Client: The target is a Uma2 family endonuclease from Chloroflexota.

Target sequence: MKRLGKVYSGPYTLRAKAQGNAREPDIFAVMQNNPRQETGKEFIGAADVVVEVISDDSLFRDRVTKFDEYEAAGVREYRLIAPRPERQRADSYVLDADAGRYRPASLEADRIFRSTVLPGFWLDVDWLWQESPNVAEIYETIRRGN

Starting minibinder: MSKFFKEFRKEYEKKEDEASSFEELLEVLKDLQKELKKIYDDDDYKKLSPPEKIQFKILREINYALLQELEKKQ

Modelled complex:
Amino acid sequence: MKRLGKVYSGPYTLRAKAQGNAREPDIFAVMQNNPRQETGKEFIGAADVVVEVISDDSLFRDRVTKFDEYEAAGVREYRLIAPRPERQRADSYVLDADAGRYRPASLEADRIFRSTVLPGFWLDVDWLWQESPNVAEIYETIRRGN
Amino acid sequence: MSKFFKEFRKEYEKKEDEASSFEELLEVLKDLQKELKKIYDDDDYKKLSPPEKIQFKILREINYALLQELEKKQ
Repeated sequence: MKRLGKVYSGPYTLRAKAQGNAREPDIFAVMQNNPRQETGKEFIGAADVVVEVISDDSLFRDRVTKFDEYEAAGVREYRLIAPRPERQRADSYVLDADAGRYRPASLEADRIFRSTVLPGFWLDVDWLWQESPNVAEIYETIRRGN
Repeated sequence: MSKFFKEFRKEYEKKEDEASSFEELLEVLKDLQKELKKIYDDDDYKKLSPPEKIQFKILREINYALLQELEKKQ
């Protein structure tokens, strides 16, 4: 049996390089064809997608370090989401394999982050900020044709 | 992330790993998606912080994407 990929969340540990730092990303995903080492305690290797949700601005410097670290390790997609009430922000980066550098991903219609790595994964950025579950459910139903 | 949500995720990760057929995996992912939709009405979801609510939404969307792609490959 083959699955397309697997999603992990904290406190599951990601070590993007074997001799590098162990991190606990909020979310990371690994596609089936990723050459990976899972030890039951951590994943060793570059994940395909990493998502970080910033809860405290005082940790911004750690985000810059992780950005460089994930870029160097070959993490294909890195998403940074800041739900701060005064300044909500969702930044997405896609690895340019030829350059070895992250490039900012653009939004479709100023709202849609569409994954280049996880087929069918996309986010409506405005939906991310909705507090009410009922409003989010109704919006999602309309968006999906139900 | 709340204790409820962590235990919930761990249970489904185990079910995914234990699935022995394509059909079993599809049913596990469908059940997960149904439970993720119900969490919106749950008191535990309402107690989550804004960052935790966003993390839950993203996990749900990733699982939905993986389920849809798996169904297309049938």

All structures and outcomes here are computed, and none has been measured.

What does lysine in place of the binder's Arg9 do?

Consultant: Predicted affinity stays about level. Arginine hydrogen-bonds to the backbone of target Val7, whereas lysine keeps the positive charge and rests against target Ser9. That bond seems dispensable. The starting design remains the parent, on which further mutations are made.

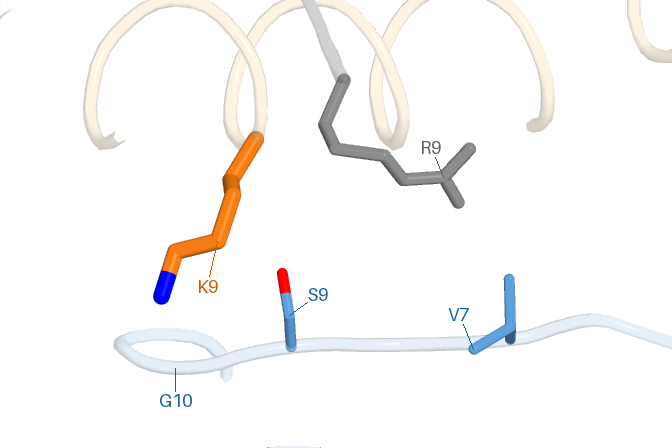
Lysine in place of Arg9 near target Val7 and Ser9, with the old side chain gray, the new orange and the target blue. The close-ups each come from a single predicted structure, whose polar contacts are dashed; the description keeps to bonds found in a majority of the models.

Client: How about arginine in place of Phe22 and phenylalanine in place of Gln55?

Consultant: Little change in binding is predicted, so neither is kept. Position 22 loses only a glancing contact with target Met1. The ring at 55 reaches beyond target Asp26 to Ser9 and Ile27, but salt bridges to target Arg3 and Glu131 disappear elsewhere.

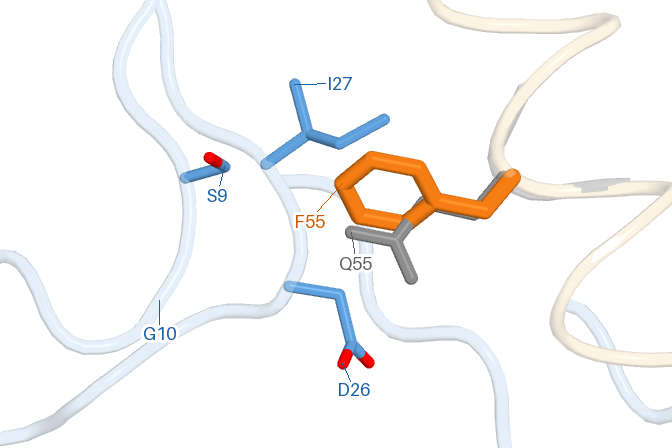
Phenylalanine in place of Gln55, with target Ser9, Asp26 and Ile27.

Client: Glutamate in place of Asp17, with threonine in place of Ser21?

Consultant: The pair is predicted to weaken binding and is dropped. Asp17 forms salt bridges with target Arg3 and Lys6, while Ser21 only grazes target Met1. The mutant cannot be placed reliably, so why such mild changes hurt is unclear.

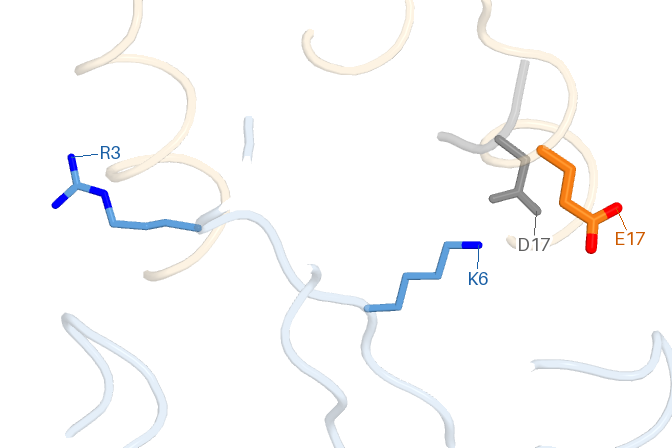
Glutamate in place of Asp17, with target Arg3 and Lys6.

Client: What about lysine in place of Ala65?

Consultant: Predicted affinity falls, and the parent stays. Ala65, on the binder's fourth helix, lies against target Gly120 and Phe121. The mutant's position is uncertain, but a long, charged side chain probably lacks room where a methyl group fits.

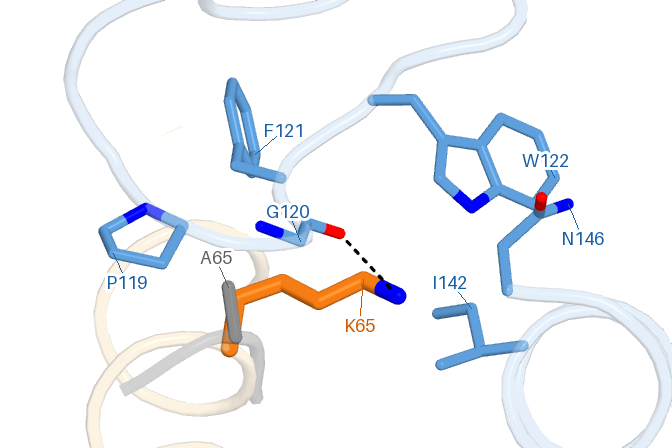
Lysine in place of Ala65, with target Gly120 and Phe121.

Client: And isoleucine in place of Glu13, plus threonine in place of Arg60?

Consultant: Affinity is expected to hold steady, and the parent is unchanged. Glu13 skims target Val7 and Tyr8, whereas isoleucine settles against the target's Tyr8 and Tyr12 rings. Threonine gives up the salt bridge from Arg60 to target Glu140, so a gain and a loss may cancel.

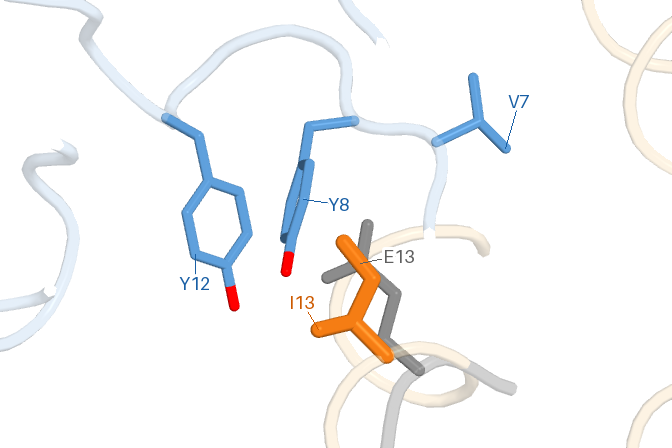
Isoleucine in place of Glu13, with target Val7, Tyr8 and Tyr12.

Client: Arginine in place of Lys57 and isoleucine in place of Leu70?

Consultant: These are expected to reduce affinity and are left behind. Lys57 hydrogen-bonds to the backbone of target Trp127, Leu128 and Gln130, and Leu70 touches target Leu4. Arginine's broad, flat tip may not fit where lysine's compact amine does, but the mutant has no dependable placement and either mutation could be responsible.

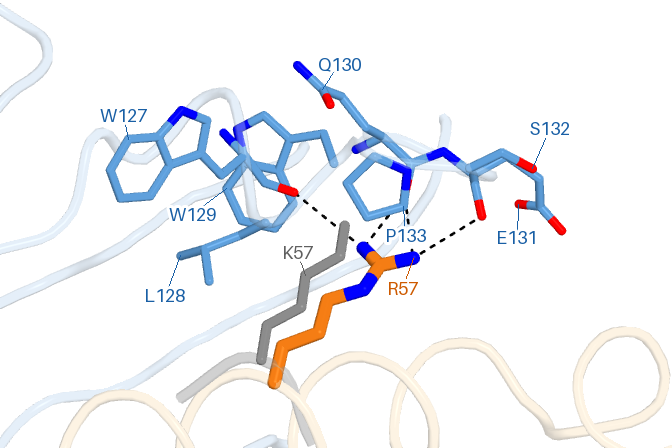
Arginine in place of Lys57, with target Trp127, Leu128 and Gln130.

Client: What happens with leucine in place of both Glu16 and Ala65?

Consultant: Predicted affinity falls, so the parent stands. Leucine cannot reproduce the salt bridge from Glu16 to target Arg3, and it adds bulk beside target Gly120. The binding arrangement is uncertain, though crowding at 65 would fit the lysine result too.

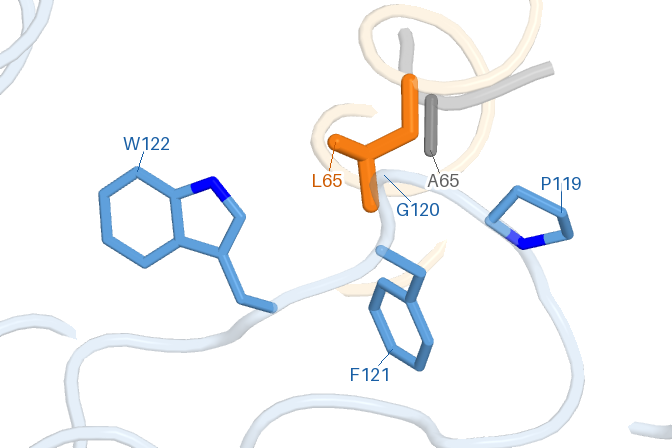
Leucine in place of Ala65, overlaid on the parent's pose, with target Gly120 and Phe121.

Client: Lysine in place of Glu16, with methionine in place of Ile62?

Consultant: Predicted binding hardly moves, and neither is adopted. Lysine trades the salt bridge with target Arg3 for a hydrogen bond to the backbone of target Val7. Flexible methionine keeps isoleucine's contacts with target Val7, Leu118 and Phe121 and adds Ile27 and Val49, without a net benefit for the pair.

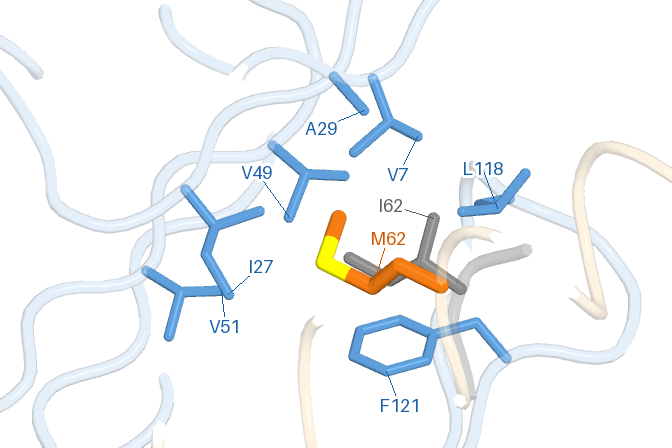
Methionine in place of Ile62, with target Val7, Ile27, Val49, Leu118 and Phe121.

Client: What about phenylalanine in place of Arg9?

Consultant: This is predicted to strengthen binding greatly, and it becomes the parent. The contacts don't readily explain it: the bond to target Val7 goes, and the ring finds no stable partner on the target. Binder Glu13 gains a salt bridge with target Lys6, so the effect may be indirect, through how the first helix sits.

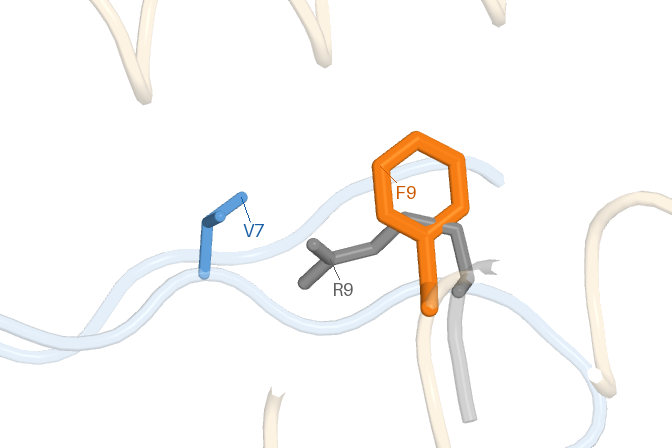
Phenylalanine in place of Arg9, with target Val7.

Client: Leucine in place of Ile62, phenylalanine in place of Tyr64 and serine in place of Glu69?

Consultant: Predicted affinity falls sharply, and all are discarded. The binder shifts, and position 62 keeps target Val7 but loses Leu118 and Phe121. Position 64 moves from the fringe of target Arg143 to Val135 and Tyr139, and 69 from target Pro119 to Met1. Losing hydrophobic contact at 62 is a plausible cause, though it isn't isolated.

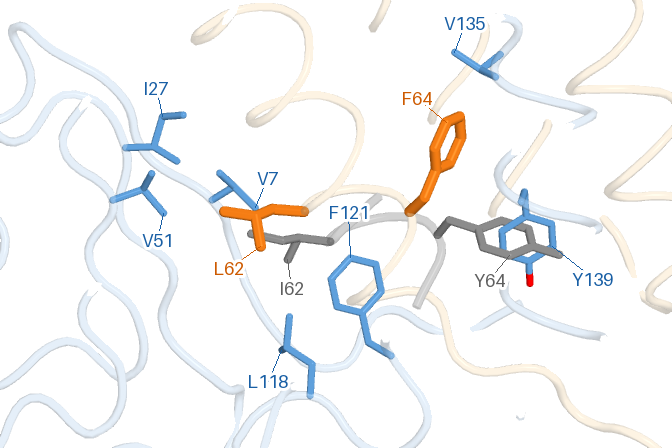
Leucine in place of Ile62 and phenylalanine in place of Tyr64, with target Val7, Leu118, Phe121, Val135 and Tyr139.

Client: And phenylalanine in place of Tyr40?

Consultant: Removing that hydroxyl is expected to reduce affinity, so tyrosine stays. From the second helix it reaches target Ala136, whereas phenylalanine makes no lasting target contact. The extra reach or polarity may matter.

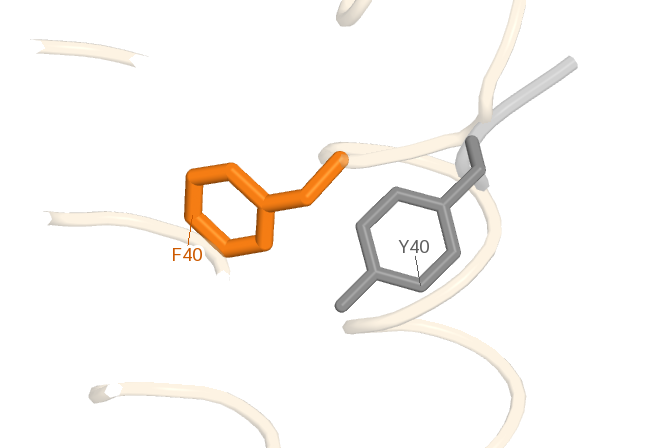
Phenylalanine in place of Tyr40, with the parent overlaid on the new pose and no target residue near enough to draw.

Client: Aspartate in place of Glu16, tyrosine in place of Ile62 and valine in place of Leu70?

Consultant: Together they are predicted to weaken binding severely, and none is kept. The mutant has no trustworthy placement. Shorter side chains at 16 and 70 might fall short of target Arg3 and Leu4, while rigid, polar tyrosine may suit the hydrophobic site at target Val7, Leu118 and Phe121 poorly.

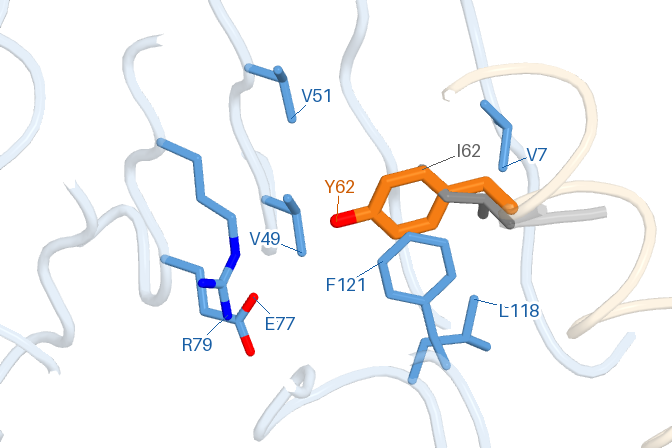
Tyrosine in place of Ile62, with target Val7, Leu118 and Phe121.

Client: Leucine in place of Ile58, tyrosine in place of Glu69 and phenylalanine in place of Leu70?

Consultant: Predicted affinity falls steeply, leaving the parent as it is. Leucine at 58 exchanges target Leu123 for Ile81. The rings keep the old contacts and add others, 69 with target Met31 and 70 with target Gly5 and Gln32. A broader footprint need not fit better, and the contacts don't single out a cause.

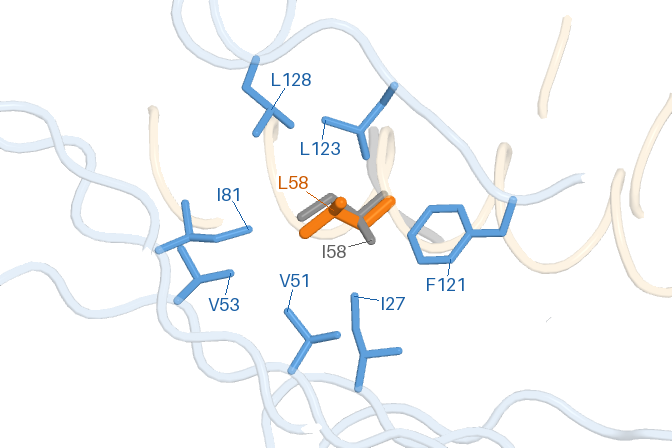
Leucine in place of Ile58, with target Ile27, Ile81, Leu123 and Leu128.

Client: Arginine in place of Lys6, aspartate in place of Lys37 and lysine in place of Pro51?

Consultant: This combination is expected to enhance affinity and becomes the parent. Position 6 still touches target Pro11. Aspartate removes a positive charge near target Arg144. Pro51 lay against target Ser55 and Pro83, whereas lysine lies along Val53 and Ser55 and forms a salt bridge with target Asp26. Better charge matching is a likely reason, although no single mutation can be credited.

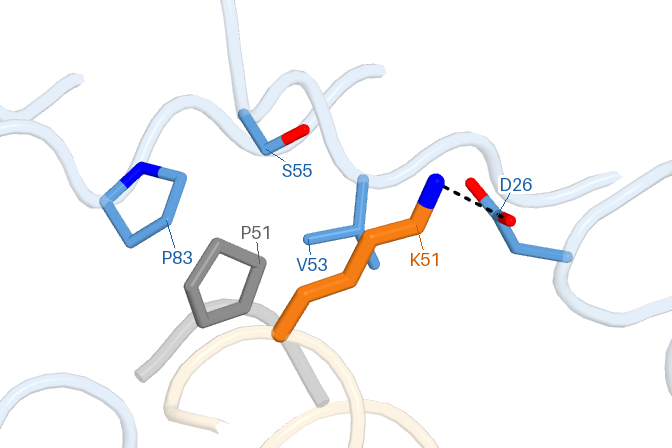
Lysine in place of Pro51, with target Asp26, Val53, Ser55 and Pro83.

Client: What does phenylalanine in place of Leu29 do?

Consultant: It is predicted to weaken binding and isn't retained. Leucine rests against target Arg3, but the ring only brushes target Gly5. Binder Leu25 and Tyr40 also lose target contacts, suggesting that the bulk unsettles the second helix.

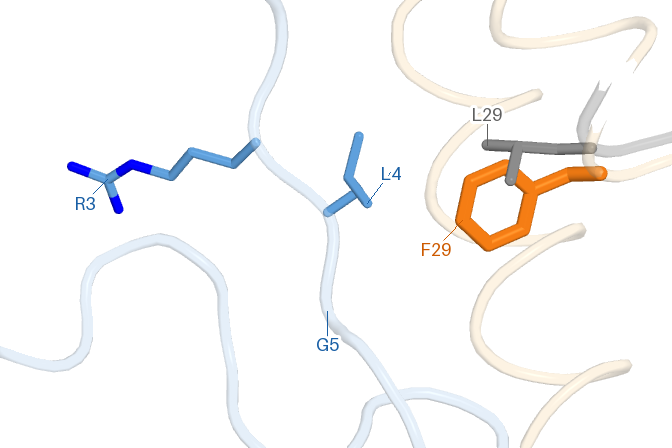
Phenylalanine in place of Leu29, with target Arg3, Leu4 and Gly5.

Client: Glutamine in place of both Glu16 and Lys73?

Consultant: Predicted affinity rises, making this the parent. The binder shifts, and Gln16 replaces the salt bridge to target Arg3 with backbone hydrogen bonds involving target Lys6 and Val7. Position 73 moves from target Leu4 to Lys2 and Arg3, bonding to the latter's backbone. Binder Phe9 now lies along target Val7, Tyr8 and Ser9. Neutral amides may suit this positively charged stretch by bonding to its backbone, but their separate contributions are unknown.

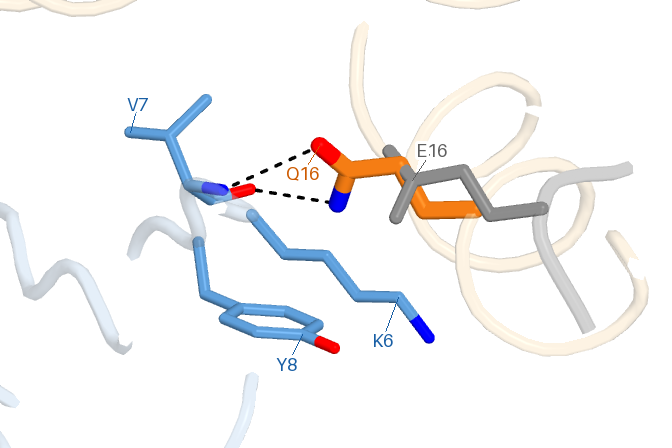
Glutamine in place of Glu16, with the parent overlaid on the new pose, beside target Lys6, Val7 and Tyr8.

Client: Leucine in place of Lys51, leucine in place of Tyr64 and glutamate in place of Gln73?

Consultant: These are expected to reduce affinity, so the parent stays. Position 51 loses its salt bridge with target Asp26, and 64 its contact with target Arg144. Glutamate still touches target Arg3 but lacks glutamine's hydrogen-bond donor, and the backbone bond disappears. Any of these losses could contribute.

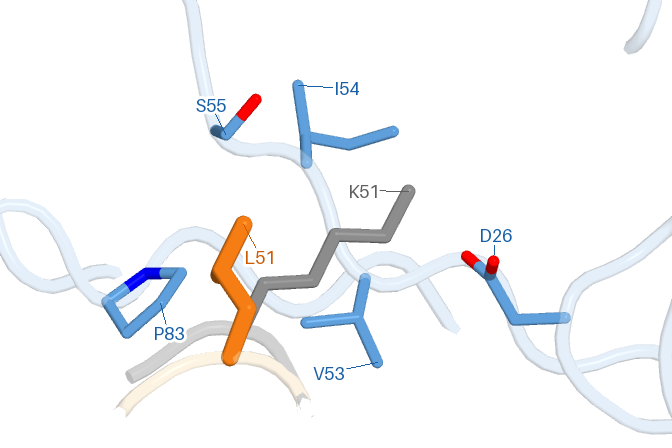
Leucine in place of Lys51, with target Asp26, Val53, Ser55 and Pro83.

Client: Methionine in place of Leu25, with valine in place of Ile58?

Consultant: Predicted affinity falls, and both are set aside. Methionine loses leucine's hold on target Leu4 and Lys6. The smaller valine keeps target Ile27 and Val51 but no longer reaches Leu123 or Leu128, possibly leaving that hydrophobic site underfilled.

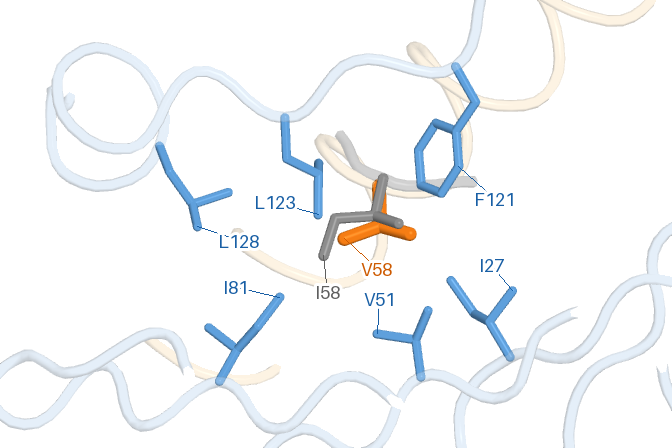
Valine in place of Ile58, with target Ile27, Val51, Leu123 and Leu128.

Client: Which design is best overall?

Consultant: The one carrying Arg6, Phe9, Gln16, Asp37, Lys51 and Gln73. Its interface is confidently modelled, and its predicted affinity is far above the starting design's.

Final sequence: MSKFFREFFKEYEKKQDEASSFEELLEVLKDLQKELDKIYDDDDYKKLSPKEKIQFKILREINYALLQELEKQQ

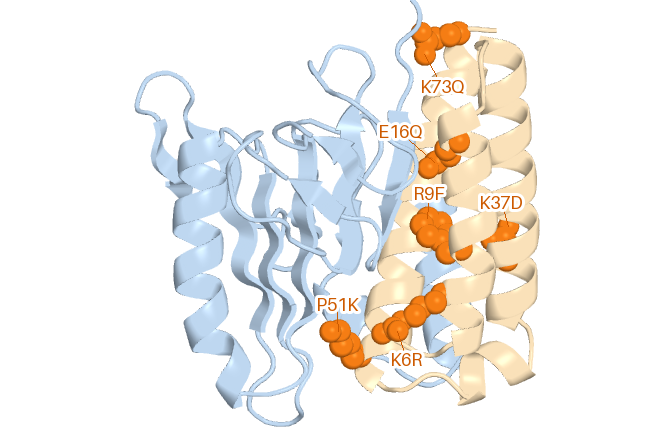
The final complex, with the target pale blue, the binder pale orange and side chains that differ from the start as orange spheres.

Client: What does this target want from a binder?

Consultant: The predictions favor a fourth helix with closely fitted hydrophobic side chains: Ile58 against target Ile27, Val51, Leu123 and Leu128, isoleucine or perhaps methionine at 62 against target Val7, Leu118 and Phe121, and small Ala65 against target Gly120. Around these, they favor binder Lys51 pairing with target Asp26, and binder Lys57 bonding to the backbone around target Trp127.

Along the target's N-terminal stretch, they favor phenylalanine at binder position 9, glutamines at 16 and 73 for backbone hydrogen bonds, and leucines at 25 and 70 against target Leu4.

They disfavor bulk at 65 and phenylalanine at 29 or 40. Designs that reshape 58 or 70, put arginine at 57, or put leucine or tyrosine at 62 also lose predicted affinity, but those mutations appear only in combinations, so the warnings are less certain.